# Pairing with a strand of pyridoxine 5'-phosphate synthase

An exposed β-strand offers backbone hydrogen bonds, but water can satisfy those too. A binder must align with them while fitting its side chains to the neighbouring surface. This site on bacterial pyridoxine 5'-phosphate synthase combines such a strand with a helix and loops. All structures and outcomes here are computed, not measured.

Target sequence: MIELGVNIDHVATIRQARRTYEPDPVWAAVEAHLGGADGITVHLREDRRHIQDDDVRRLRDLTHIKLNLEMAATDEMVGIACGLKPEMAMLVPEGRHEITTEGGLDVVGQEAKLKLAVARLADAGIVTSVFIDAELPQVEAPARIGAKVCEIHTGP

Starting minibinder: GERRLYAVAVVRDPETGDYIIVFRDDETDELYALRIEKGKSATLELEDGRYRISDADKDRIARALH

Predicted complex (target, then binder):
């Protein structure tokens, strides 16, 4: 059975909108863990719109909390993940060329690129997942790129 | 206990709007269905190029012929 982490991106969104130190996503992660969460999910975007690099570094330093890093499958983000070593990295779309019309990661259209990214993450001991549409070509594709987990979404 | 499956179809239930993913067991040729409620998601594991469906996931999967 796969256990999902509590997503705390919205905490960082509020902090960035307020231009302050609070609310602190790291404190939110501690509170979620004390409340029973096994893990924490955050999305480190290429544009750093909410979660920042320092947030992720501090989250990694927490013992006993599993970290799921949502990220684009770019060289920069793969490099960051390999140094950070989250328990899981979920590949999500961020750019127009990465997203389907239904909002998932376009695995079919990026198969070669994603296969290389997945291999690098796997070599670092990171479990790789993909966030995809409930469309047959996309559901068939994760096997070909070596993903170990797949979240199949049905849209809004 | 685990079945090792690959996807062969995705269809919509016209009454509910739910998504139904049809899988095939490549050893037995039996068909299985996973229903995902409209607006929800499902998280599945893969191993060696196949989706893994455990006994714990059994209630979410029904044979397509039933």

The binder's fourth strand pairs with the target through backbone hydrogen bonds running from target Lys148 to Thr154. Each trial alters the parent, the best design so far, which is replaced only when a variant ranks better. Substitutions are always in the binder.

## The surface around target Val139 and Ile152

Trial 1 combines Tyr19Leu and Tyr51Trp. Tyr19 rests against target Ala134 and Thr154, while Tyr51 lies on target Val139 and hydrogen-bonds to its backbone. The variant ranks far worse, with no reliable placement on the target. Tryptophan may fit poorly, but either substitution could be responsible.

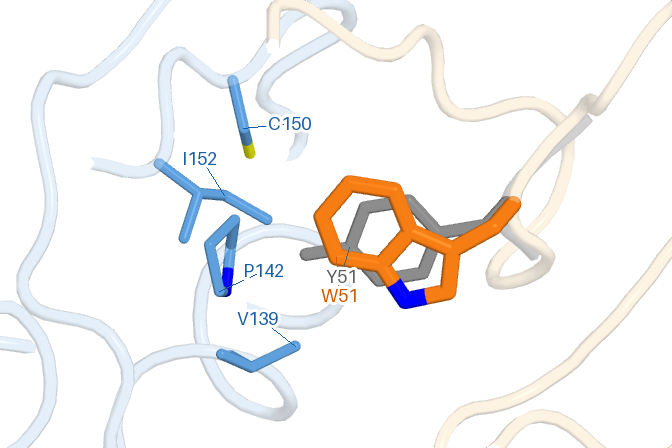
Tyr51Trp near target Val139, Pro142, Cys150 and Ile152, with the old side chain gray, the new one orange and target residues blue. Here and below, any dashes link polar atoms that lie close in one sampled model; the text goes by what most predictions agree on, which may be fewer bonds.

Trial 2 makes Ile36Lys and Glu45Arg. Ile36 covers target Ile152 and Thr154; Glu45 grazes target Ile2, Lys148 and Val149. Predicted affinity is much lower, and the binding position becomes uncertain. Plausibly, Lys36 brings charge onto a nonpolar contact, or target Lys148 repels Arg45.

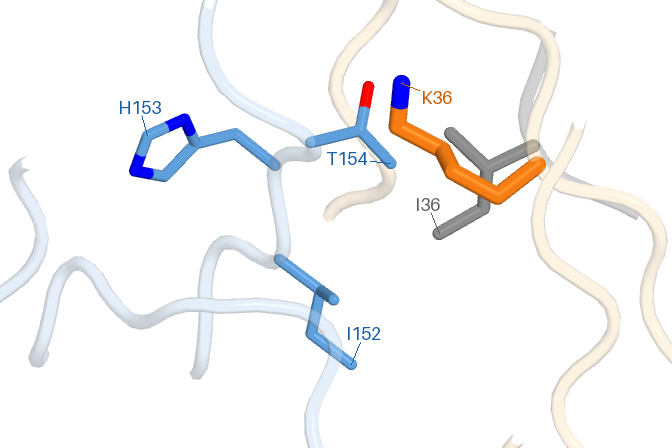
Ile36Lys near target Ile152, His153 and Thr154.

Lys40Arg and Leu44Phe form trial 3. The old residues make backbone hydrogen bonds to target Thr154 and Cys150, respectively. The variant is predicted to bind more weakly. Those bonds survive and Phe44 reaches target Ile152, but binder Leu46 trades target Pro142 for Cys150, suggesting that the ring disturbs nearby packing.

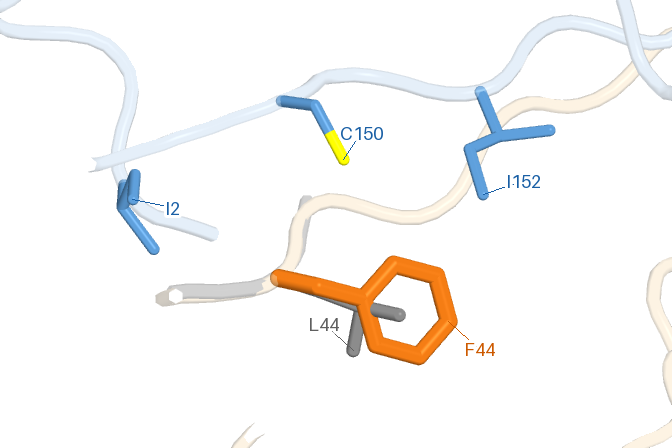
Leu44Phe near target Ile2, Cys150 and Ile152.

Trial 4 pairs Val8Tyr, where valine only brushes target Leu136, with Tyr51His at the contact with target Val139. The result is a poorer predicted binder. Tyr8 stays peripheral and His51 keeps both the hydrogen bond and the packing, while binder Leu46 shifts from target Ala143 to Ala147. These small differences leave the loss largely unexplained.

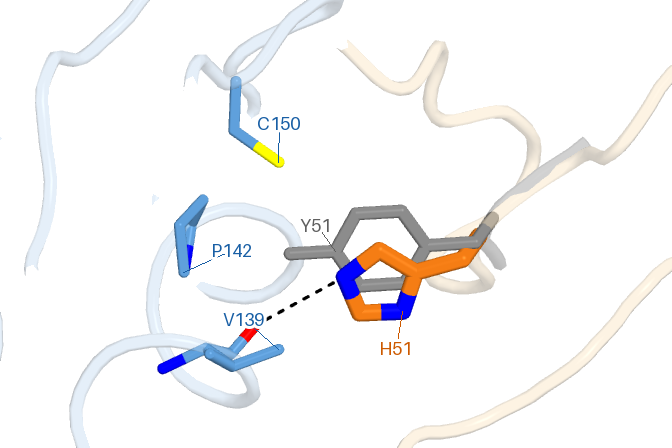
Tyr51His near target Val139, Pro142 and Cys150.

Trial 5 brings together Val10Tyr, Tyr19Leu and Ser41Thr. Val10 touches target Ala134, Glu135 and Leu136; Tyr19 meets target Ala134 and Thr154; Ser41 hydrogen-bonds to target Glu151 and touches His153. The variant ranks far worse and has no dependable docked structure. Tyr10 may be too bulky, although Leu19, shared with trial 1, is also suspect.

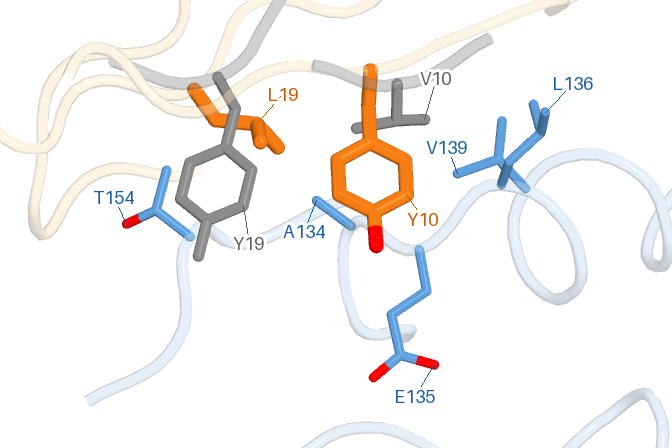
Val10Tyr and Tyr19Leu near target Ala134, Glu135, Leu136, Val139 and Thr154.

## The first strand and the paired strand

In trial 6, Arg4Leu replaces a residue with no lasting target contact, and Ala9Ser one that skims target Leu136. Predicted affinity is essentially unchanged, so the parent stays. Leu4 and Ser9 remain just as peripheral, probably explaining the tolerance.

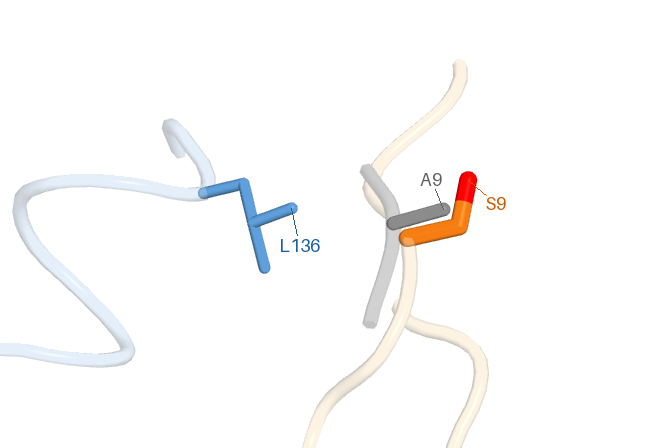
Ala9Ser near target Leu136.

Trial 7 introduces Ala9Val, Ser41Glu and Tyr51Val. Ala9 lies at the fringe by target Leu136, while Ser41 and Tyr51 hydrogen-bond to target Glu151 and Val139. The combination is predicted to weaken binding greatly. Val9 stays marginal, Glu41 puts negative charge beside target Glu151, and Val51 loses hold of the target. Binder Leu44 gains packing, but Leu46 leaves target Ala143 and Val149. Repulsion and lost helix contact probably compound each other.

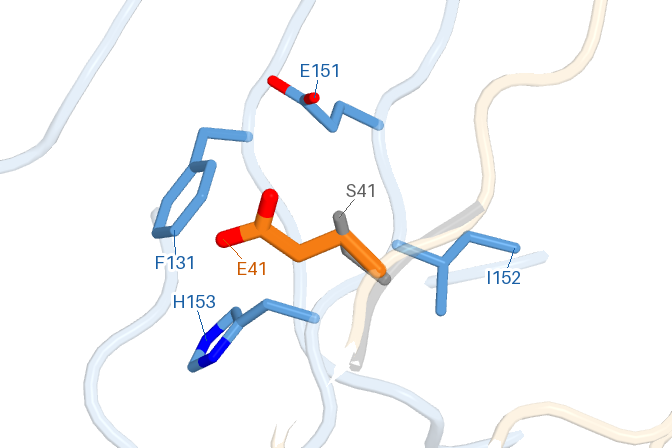
Ser41Glu near target Phe131, Glu151, Ile152 and His153.

Trial 8 tests Leu46Val and Tyr51Glu. Leu46 nestles among target Pro142, Ala143, Lys148 and Val149, and Tyr51 sits on target Val139. This variant ranks worse. Val46 keeps its backbone bond to target Lys148 but exchanges Pro142 and Val149 for Ala147. Glu51 touches target Val139 and Glu140 and bonds to the Ala143 backbone. Shorter reach at 46 or an acid near target Glu140 could outweigh the extra packing that binder Leu44 gains.

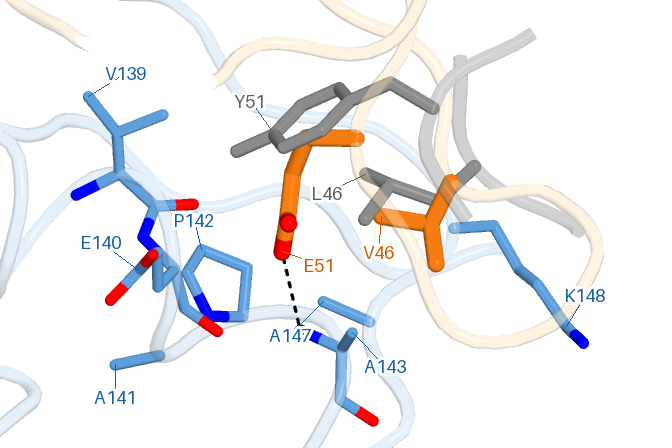
Leu46Val and Tyr51Glu near target Val139, Glu140, Pro142, Ala143, Ala147 and Lys148.

Trial 9 joins Ala9Tyr, at the edge by target Leu136, with Leu44Phe, whose backbone pairs with target Cys150. Predicted affinity is lower. Tyr9 adds little contact; Phe44 again reaches target Ile152, and binder Leu46 again meets target Cys150. The repeated loss suggests that phenylalanine suits position 44 poorly, though it is never tested alone.

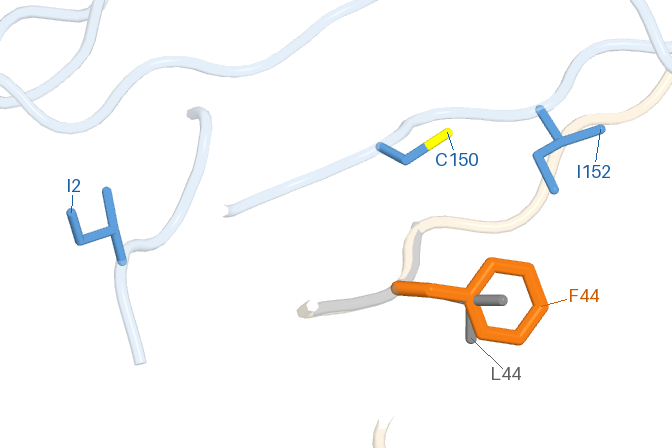
Leu44Phe near target Ile2, Cys150 and Ile152.

## The two ends of the strand pairing

Trial 10 makes Ala42Pro and Leu46Lys. Ala42 pairs with the target Ile152 backbone, and Leu46 occupies the hollow by target Pro142 and Ala143. The variant is a far poorer predicted binder, and its placement is unresolved. Proline lacks the amide hydrogen used in strand pairing, and lysine brings charge to a largely nonpolar hollow; either could disrupt the interface.

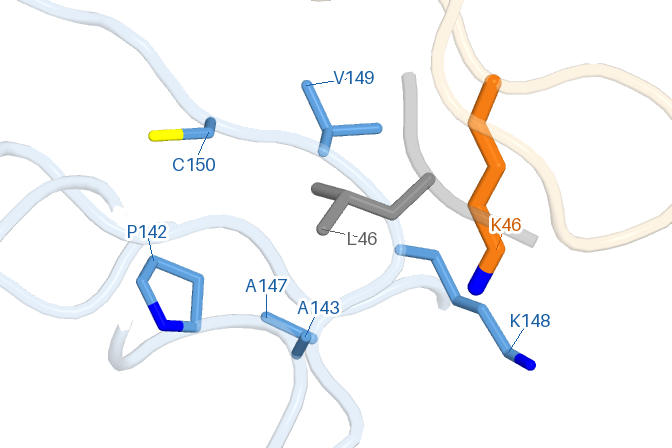
Leu46Lys near target Pro142, Ala143, Lys148 and Val149, with the variant laid onto the parent's pose.

Glu45Ile and Leu46Trp make up trial 11. Glu45 lightly touches target Ile2, Lys148 and Val149, next to Leu46 in its hollow. The pair is predicted to weaken binding sharply, and no trustworthy complex emerges. The indole may be too large, though a contribution from Ile45 cannot be excluded.

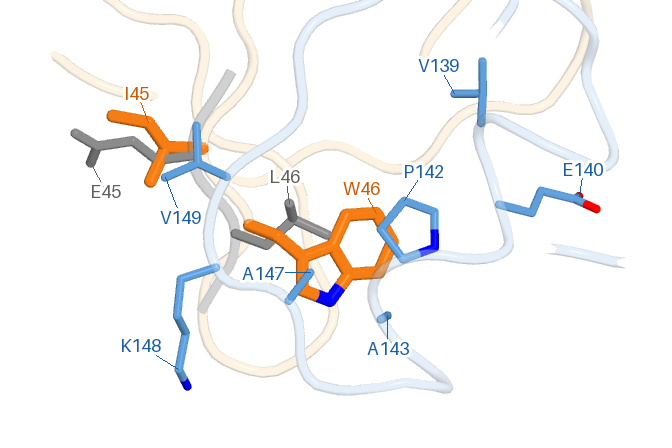
Leu46Trp and Glu45Ile near target Pro142, Ala143, Lys148 and Val149.

Trial 12 combines Ala7Met, Val10His and Leu46Phe. The old residues contact target Val139, the target Ala134 to Leu136 stretch, and the hollow, respectively. The variant ranks far worse, without a settled binding position. Every substitution adds bulk at an existing contact, so crowding is plausible but cannot be localized.

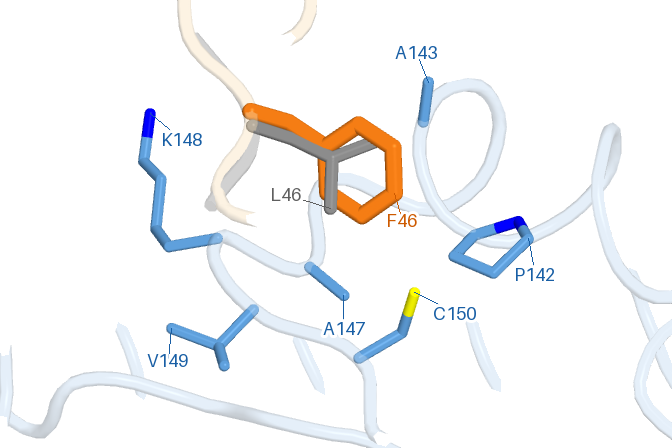
Leu46Phe near target Pro142, Ala143, Lys148 and Val149.

Trial 13 applies Gly39Lys and Lys40Ile to loop residues whose backbones both bond to target Thr154. Predicted affinity is much lower. Each still bonds to that threonine, but the backbone-to-backbone link from position 40 disappears. Replacing flexible glycine and adding a β-branched neighbour may distort the turn.

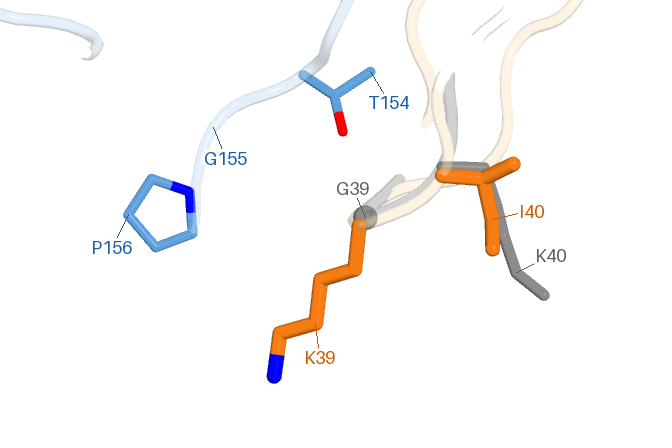
Gly39Lys and Lys40Ile near target Thr154, Gly155 and Pro156.

## The borders of the interface

Trial 14 introduces Ala9Arg, Ala42Met and Glu45Trp. Ala9 skims target Leu136, Ala42 pairs with target Ile152, and Glu45 grazes target Ile2, Lys148 and Val149. The variant is predicted to bind more tightly and becomes the parent. Arg9 stays peripheral, Met42 preserves the backbone bond, and Trp45 spreads over target Met1, Met88, Val127 and Val149. Covering this hydrophobic patch may help, but the trial does not separate the substitutions.

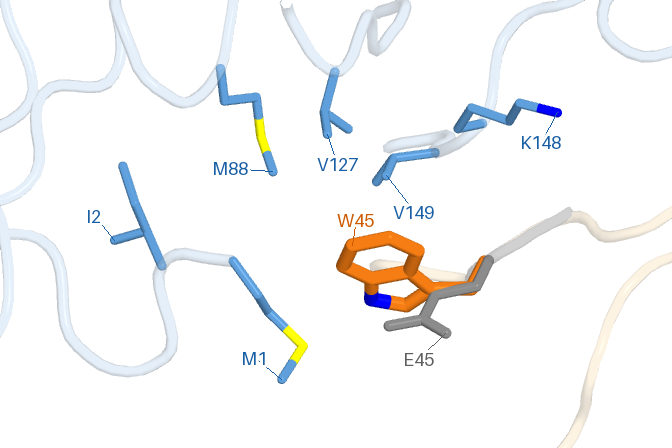
Glu45Trp near target Met1, Ile2, Met88, Val127, Lys148 and Val149.

Trial 15 pairs Tyr19Thr with Glu37Lys. Tyr19 leans on target Ala134 and Thr154, and Glu37 has a backbone bond to the latter. The variant ranks about level and is not carried forward. Both new residues make only glancing contact, and binder Val10 loses target Glu135. The ring at 19 thus seems dispensable, so its removal alone is unlikely to explain trials 1 and 5.

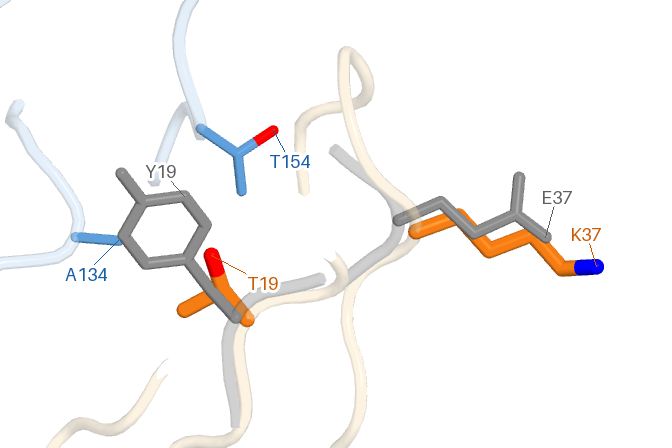
Tyr19Thr and Glu37Lys near target Ala134 and Thr154.

Trial 16 combines Ala7Pro with Tyr19Thr. In this parent, Ala7 only brushes target Leu136, Val139 and Glu140, while Tyr19 still meets target Ala134 and Thr154. Predicted affinity is higher, and both substitutions are kept. Pro7 settles against those helix residues, whereas Thr19 makes little contact. Given trial 15, proline's compact ring is the likelier source of the gain, though it is not isolated.

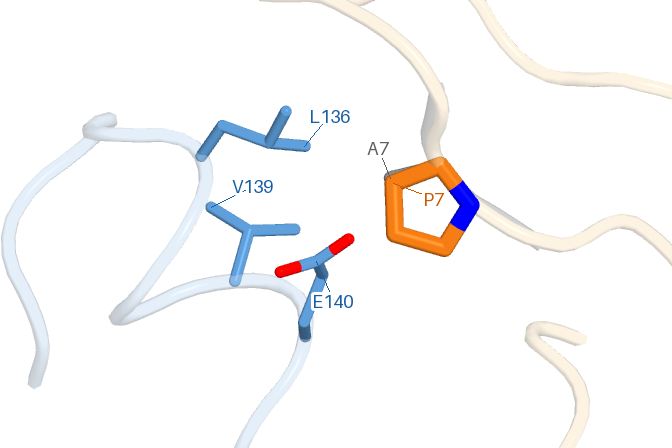
Ala7Pro near target Leu136, Val139 and Glu140.

Trial 17 makes Tyr32Trp, Trp45Glu and Ser54Thr. Tyr32 and Ser54 have no persistent target contact; Trp45 covers target Met1, Ile2, Met88, Val127 and Val149. Predicted affinity hardly changes, and the parent stands. Positions 32 and 54 remain out of contact, and Glu45 gives up most of the patch. Unless the other substitutions compensate, Trp45 contributes less than its broad contact suggests.

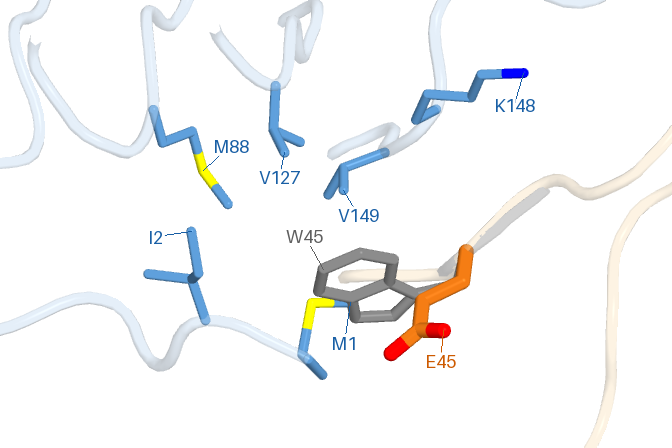
Trp45Glu near target Met1, Ile2, Met88, Val127, Lys148 and Val149.

Trial 18 tests Ser41Met and Tyr51Ile. Ser41 hydrogen-bonds to target Glu151; Tyr51 bonds to the target Val139 backbone and touches Val139 and Cys150. The variant is predicted to bind more weakly. Met41 lies against target Phe131 and His153 without the hydrogen bond, Ile51 disengages, and binder Trp45 loses target Val127. New nonpolar contacts apparently fail to repay these losses.

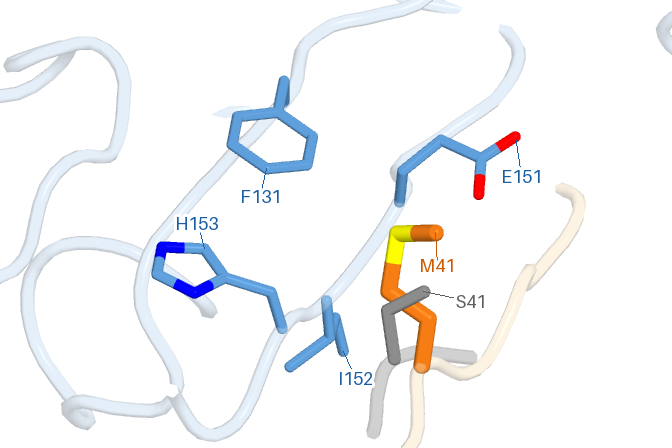
Ser41Met near target Phe131, Glu151, Ile152 and His153.

## What this target wants from a binder

The best design comes from trial 16 and carries Ala7Pro, Ala9Arg, Tyr19Thr, Ala42Met and Glu45Trp. It ranks better than the start, and its interface is predicted with confidence.

Final sequence: GERRLYPVRVVRDPETGDTIIVFRDDETDELYALRIEKGKSMTLWLEDGRYRISDADKDRIARALH

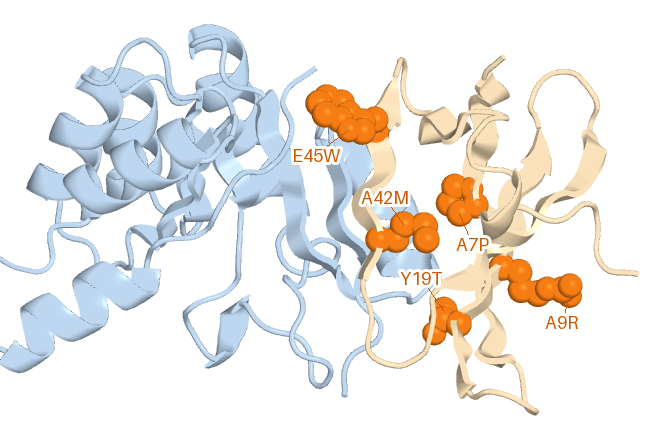
The final complex, with the target pale blue, the binder pale orange and side chains that differ from the start as orange spheres.

The predictions favor intact backbone pairing from binder positions 40, 42, 44 and 46 to target Thr154, Ile152, Cys150 and Lys148, with Gly39 and Lys40 retained in the loop. They favor aliphatic side chains of moderate size around it: Leu46 in the hollow, Leu44 alongside, Ile21 and Ile36 on target Ile152, and Val10 on target Leu136. Compact Pro7 suits the helix. Small, polar Ser41 complements target Glu151, and Tyr51 supplies both packing and a hydrogen bond at target Val139. Trp45 and a large residue at 19 appear optional.

The predictions argue against proline at 42, aromatic bulk at 10, 44 or 46, charge at 36 or 46, an acid at 41, and replacing Tyr51. Because every trial combines substitutions, these individual preferences remain inferences.